Student: The target is an aldolase from Tessaracoccus. Its site spans helices and loops, with many acidic side chains beside a hydrophobic patch.

Target sequence: MMVPMPTASAPSGLIVCLDDVTLDDLIGAVEVMVQEGLRTFSLPARHEEVDDIVAIFGARATFGVHGPVSAADVEWLRPWAAFILADVADEDLVHAAADAQVPVWVQAMTPGEVRSALSAGVAGAMLYPADVVGHVMAERLRTLGLAEHVIPRGGIGAFSATEWLKAGAPAACVDSTLLGDALRGGDLGMLRDRCGSFVKVNNDAADRAAKA

Starting nanobody: QVQLVESGGGVVQTGDSLMLSCTVSGHSFPIQRSGWFRQTPRKQREFVAAIFLKTDITIYGNSVKGRFTVSRDNAKNMVYLRMNSLKPEDTAVYFCAVKLSRSSSRYGLSKMEYWGQGTQVTVSS

Folding the sequences together gives this model.
Amino acid sequence: MMVPMPTASAPSGLIVCLDDVTLDDLIGAVEVMVQEGLRTFSLPARHEEVDDIVAIFGARATFGVHGPVSAADVEWLRPWAAFILADVADEDLVHAAADAQVPVWVQAMTPGEVRSALSAGVAGAMLYPADVVGHVMAERLRTLGLAEHVIPRGGIGAFSATEWLKAGAPAACVDSTLLGDALRGGDLGMLRDRCGSFVKVNNDAADRAAKA
Amino acid sequence: QVQLVESGGGVVQTGDSLMLSCTVSGHSFPIQRSGWFRQTPRKQREFVAAIFLKTDITIYGNSVKGRFTVSRDNAKNMVYLRMNSLKPEDTAVYFCAVKLSRSSSRYGLSKMEYWGQGTQVTVSS
């Protein structure tokens, strides 16, 4: 294979974090979201059908991975994963991901843990669970000069994602508030309807970035 | 017993079109997805196209994208593959395959639940 290694770019805007469900269960929801303008997704670590999912959507969407990721996974991930949202990041994972030029955000809940992640040499922290912590944390982290290194994850909706992105977060993860039951047989028309407010979050974030 | 029967194969010239059909019978549960695959004697089976019947989403292998179209007729339990702009490289045995809606197993695109016997397509220069 002669392919220049793509430069991994930091995720921006919304990341739709998908559940560990079969290709048959996710394909309709992902297609609807791509059609509506949501282009960045995260797959559960070691999803058994990742090759098929990337083959179907990879030209129209960016994929990363979330969950328990080890250094051993990185060689398998590097051809397709634009980012890693890791539960934990030991020294081996940090080195392997750096060598592969895949940015890592590691789970954190407090500003101290965010600082610890940065000291460990990862791109930043994934603040989890963000719905429990609350969107007010985004402004707190901005005041501390940390928000640009934090991606919130866990149960947040369009309003909360907006507050995080305004505070300087490079990206924000959404899941249940957008997906509802769409990955479990739910109505894809209702998913399409929910996409509107989330696409607006993306567009507004892109507009802010262009004006900065 | 689930049976898949392909038809429509044959010998055609480069640039011609051909339509393959697959009749699915004997299934107790609705079809969740259907696919077409092809194989030459010395190569691994290659994914050609699939259609996901709940959503009508279609997927194509890179070598056939833009030239082939997969479609279906649920009333007749038929799946079709229309092949346009055929090349000698498309010469292969073409197989129809399905996955039923009740299967809980994770079947990737290259590993389907039920397979037909195949139909030969030969494209002459």

Tutor: The structures and binding effects here are model predictions, so experiments might show something different. Numbering is sequential along each chain.

Student: The first variant has tyrosine in place of Phe52 in CDR2 and isoleucine in place of Leu109 in CDR3. Phe52 rests against target Leu23, Asp24 and Ile27; Leu109 touches target Leu23 and Asp52, with a backbone hydrogen bond to the latter. Does this improve or worsen binding?

Tutor: It greatly worsens predicted binding, and no reliable pose emerges. The added hydroxyl or altered branching may disturb the packing.

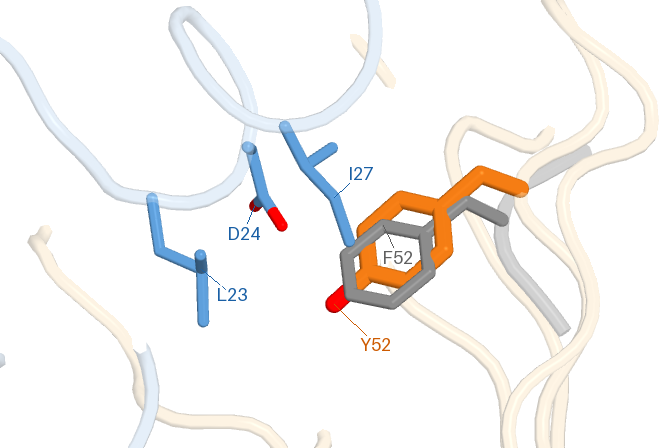
Tyrosine in place of Phe52 near target Leu23, Asp24 and Ile27, with the old side chain gray, the new orange and target residues blue. These views use one predicted model apiece and draw its polar contacts as dashes; the text counts only contacts that most of the models share.

Student: Binder Ile57, in CDR2, touches target Ile27 and Glu31. Does valine in its place weaken or strengthen the association?

Tutor: It is predicted to weaken it. Valine keeps Glu31 but loses Ile27, plausibly through shorter reach.

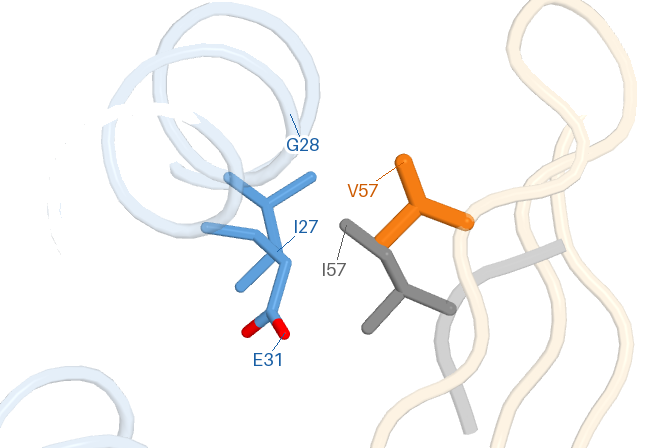
Valine in place of Ile57, with target Ile27, Gly28 and Glu31.

Student: Binder Lys54, in CDR2, grazes target Gly185. Does arginine in its place improve on the current lead?

Tutor: No, modelled binding is on a par, so the starting design stays. Arginine only brushes target Gly185, Gly186 and Leu188, probably too lightly to matter, while binder Arg106 loses contact with target Thr22.

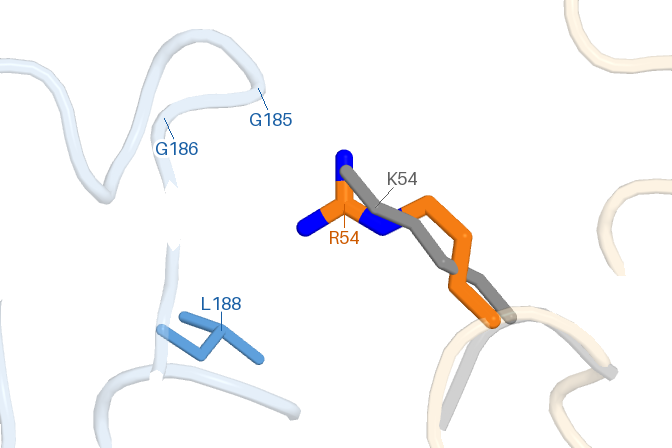
Arginine in place of Lys54, with target Gly185, Gly186 and Leu188.

Student: Binder Gln32 in CDR1 and Lys99 in CDR3 both touch target Asp24, the lysine forming a salt bridge. Should I expect a boost from glutamate in place of Gln32 and alanine in place of Lys99?

Tutor: No, expect a steep decline, with no dependable pose. Adding negative charge and removing positive charge beside an aspartate could each hurt.

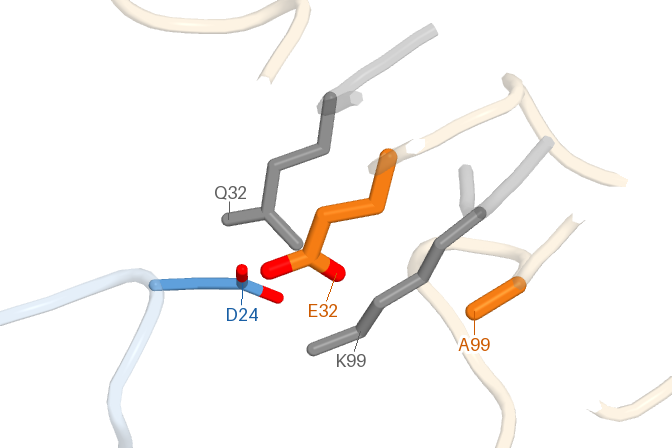
Glutamate and alanine in place of Gln32 and Lys99, with target Asp24.

Student: What happens with tyrosine in place of Gln32 and lysine in place of Arg33, its CDR1 neighbour, which forms a salt bridge to target Asp24?

Tutor: Predicted binding gets much weaker, and the placement is uncertain. Tyrosine might crowd the site, or lysine might miss arginine's geometry.

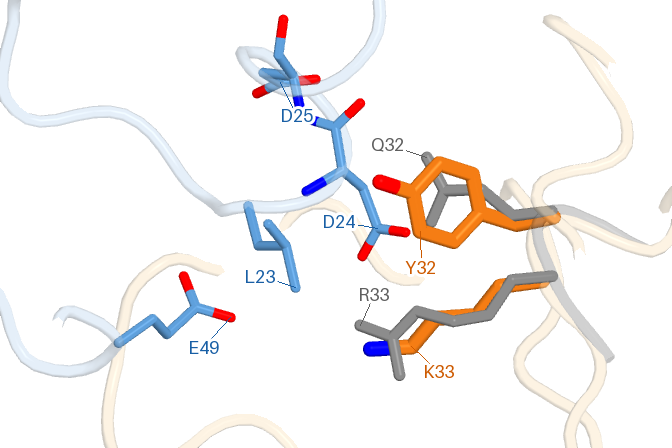
Tyrosine and lysine in place of Gln32 and Arg33, overlaid on the earlier pose, with target Leu23, Asp24, Asp25 and Glu49.

Student: Binder Thr55, in CDR2, sits against target Gly28. Does serine in its place improve or worsen binding?

Tutor: It improves predicted binding, and this variant becomes the current lead. Serine only skims target Ile27 and Gly28; shedding a methyl group may ease a tight fit against the helix.

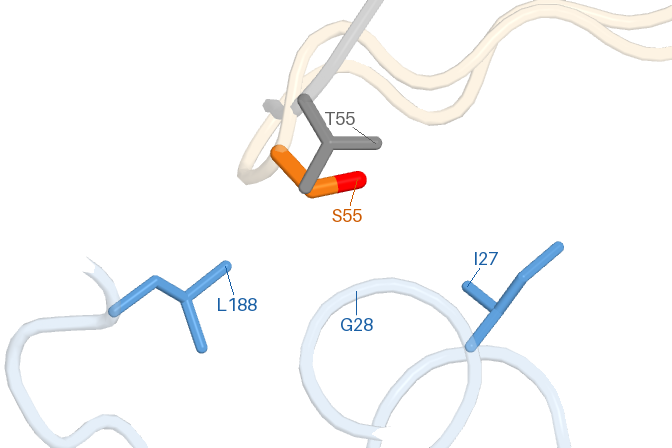
Serine in place of Thr55, with target Ile27, Gly28 and Leu188.

Student: Binder Arg106, in CDR3, touches target Glu48 and holds target Asp20 by a salt bridge and a hydrogen bond to its backbone. Does asparagine in its place weaken or strengthen the association?

Tutor: It weakens it sharply in the prediction. Asparagine makes no lasting target contact, probably because it is short and uncharged.

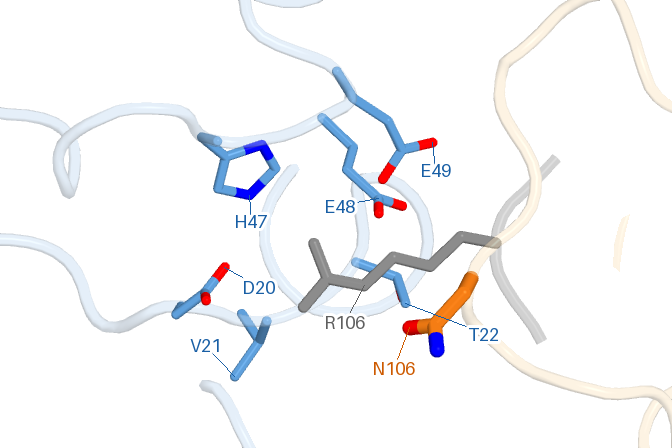
Asparagine in place of Arg106, with target Asp20, Val21, Thr22, His47, Glu48 and Glu49.

Student: Does lysine in place of Ser55, which skims target Ile27 and Gly28, improve on the current lead?

Tutor: No, computed binding declines greatly, without a convincing pose. Since serine also beats threonine, space here appears limited.

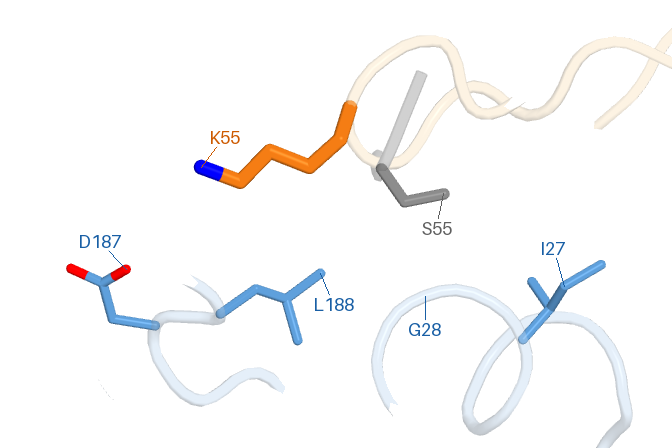
Lysine in place of Ser55, with target Ile27, Gly28, Asp187 and Leu188.

Student: Binder Lys54 now rests on target Gly185, and Tyr107 in CDR3 grazes target Glu49. Should I expect a boost from arginine in place of Lys54 and leucine in place of Tyr107?

Tutor: Yes, a boost is predicted, and both carry forward. Each lightly touches the same partner, while binder Gly108 gains a backbone hydrogen bond to Glu49. Arginine alone looks neutral in the earlier design, so leucine may help the loop settle, though the gain could need both.

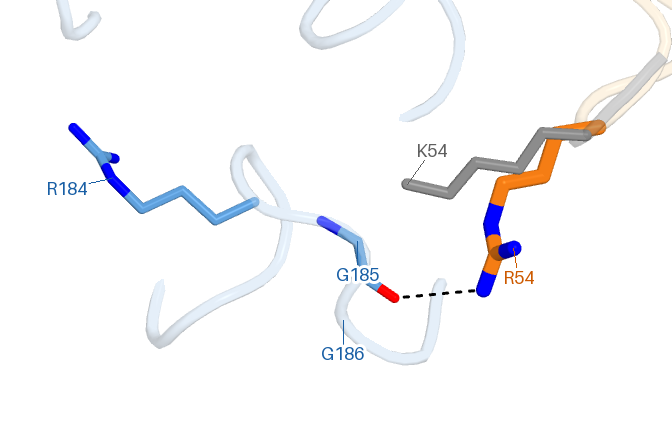
Arginine in place of Lys54, with target Arg184, Gly185 and Gly186.

Student: What happens with methionine in place of Arg33, the salt-bridge partner of target Asp24?

Tutor: Modelled binding gets far weaker, with no trustworthy pose. Methionine is long but neutral, suggesting that the charge matters.

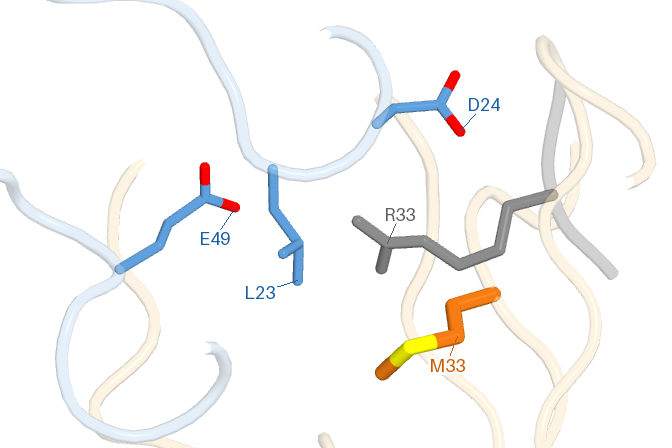
Methionine in place of Arg33, with target Leu23, Asp24 and Glu49.

Student: Does asparagine in place of that same Arg33 improve or worsen binding?

Tutor: It severely worsens predicted binding, again leaving the pose unresolved. Polarity alone apparently cannot replace the salt bridge.

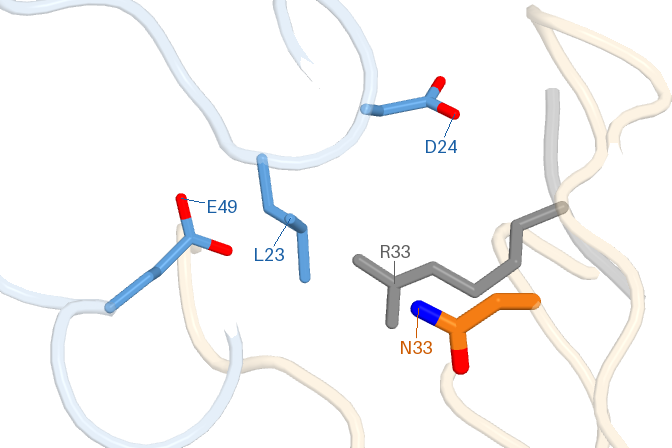
Asparagine in place of Arg33, with target Leu23, Asp24 and Glu49.

Student: Take tyrosine in place of Phe52, which meets target Leu23, Asp24 and Ile27, and isoleucine in place of Leu107, which brushes target Glu49. Does this weaken or strengthen the association?

Tutor: It is expected to weaken it greatly, and no clear pose forms. Tyrosine is a recurring suspect, but neither mutation is isolated.

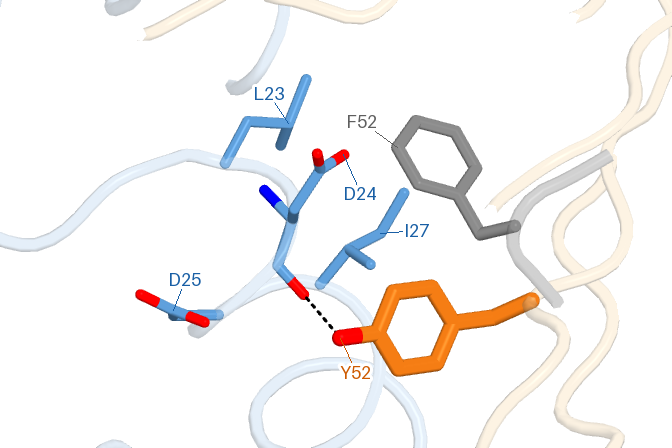
Tyrosine in place of Phe52, with target Leu23, Asp24, Asp25 and Ile27.

Student: Does leucine in place of Gln32, which lies against target Asp24, improve on the current lead?

Tutor: Yes, computed binding improves, making this the current lead. Leucine keeps that contact, and binder Arg54 gains a salt bridge to target Asp25. Subtly altered packing may bring that pair together.

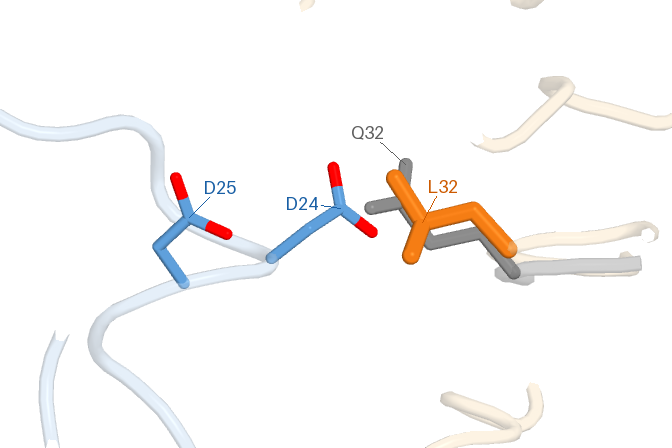
Leucine in place of Gln32, with target Asp24 and Asp25.

Student: Binder Ser104 and Ser105, in CDR3, both graze target Thr22. Should I expect a boost from glycine in place of Ser104 and threonine in place of Ser105?

Tutor: No, expect a decline. Glycine still grazes Thr22, while threonine has no persistent contact. Such light contacts explain little; the loop's flexibility may change.

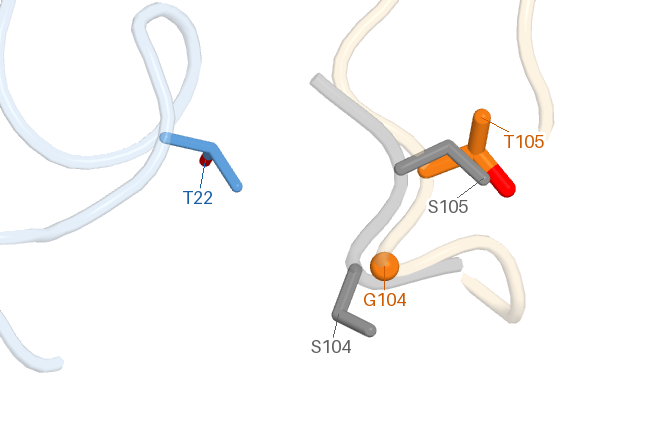
Glycine and threonine in place of Ser104 and Ser105, with target Thr22.

Student: What happens with tyrosine in place of Phe52, on the hydrophobic patch, and arginine in place of Leu107, beside target Glu49?

Tutor: Predicted binding gets much weaker. Tyrosine hydrogen-bonds to target Asp24 but leaves Leu23; arginine forms a salt bridge to target Asp20 and touches Thr22, Glu48 and Glu49. The pose shifts, and the binder loses Arg54's bridge to Asp25, Lys99's packing against Asp24 and Arg106's hydrogen bond to Asp20. Those losses probably outweigh the gains.

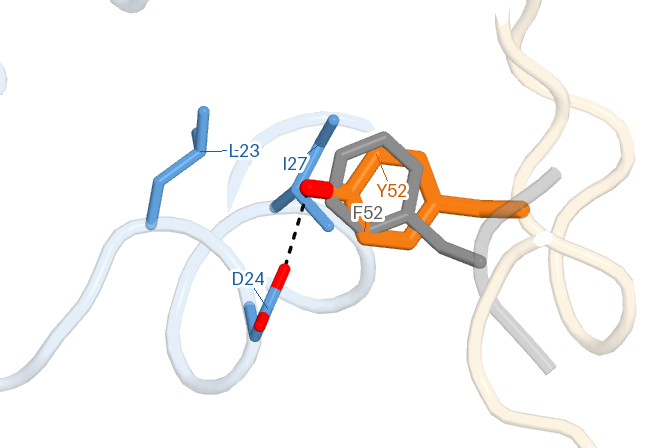
Tyrosine in place of Phe52, with target Leu23, Asp24 and Ile27.

Student: Binder Ile57 touches target Ile27 and Glu31, while Arg102 in CDR3 has no stable target contact. Do valine in place of Ile57 and serine in place of Arg102 improve or worsen binding?

Tutor: Neither; the prediction looks neutral, so the current lead stays. Serine remains unengaged, and binder Arg106 loses contact with target His47. Valine keeps both partners this time, which may explain why the earlier penalty is absent.

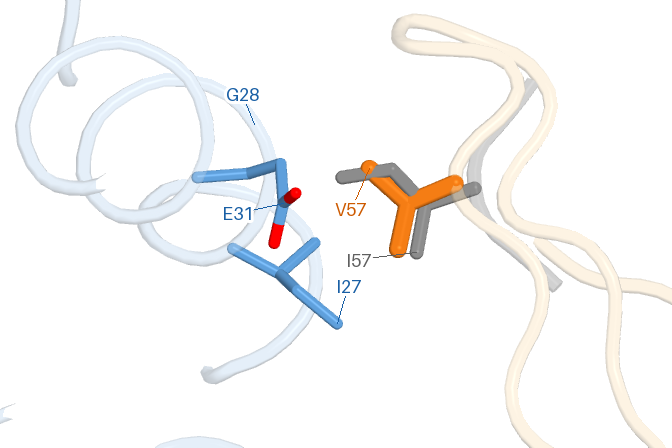
Valine in place of Ile57, with target Ile27, Gly28 and Glu31.

Student: Which design is best overall?

Tutor: The one carrying Leu32, Arg54, Ser55 and Leu107. It is predicted to bind far better than the start, with a confidently modelled interface.

Final sequence: QVQLVESGGGVVQTGDSLMLSCTVSGHSFPILRSGWFRQTPRKQREFVAAIFLRSDITIYGNSVKGRFTVSRDNAKNMVYLRMNSLKPEDTAVYFCAVKLSRSSSRLGLSKMEYWGQGTQVTVSS

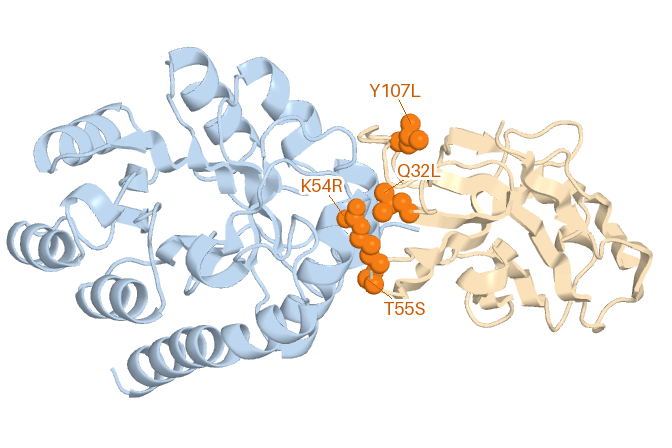
The final complex, with the target pale blue, the binder pale orange and side chains differing from the start as orange spheres.

Student: What does this target want from a binder?

Tutor: The predictions favor long, positive side chains facing its acids: binder Arg33 at target Asp24 and Glu49, Lys99 at Asp24, Arg54 at Asp25, and Arg106 at Asp20 and Glu48. They favor hydrophobic binder residues Phe52, Ile57, Ile59 and Leu109 over target Leu23, Ile27 and Ile56, with backbone hydrogen bonds from binder Gly108 and Leu109 to target Glu49 and Asp52. Binder position 55 does best small, and leucine suits 32 and possibly 107.

They argue against neutral replacements for Arg33 or Arg106, bulk at 55, and probably tyrosine at 52, although it never appears alone. Even on this acidic surface, extra positive charge seems useful only where it fits without displacing existing contacts.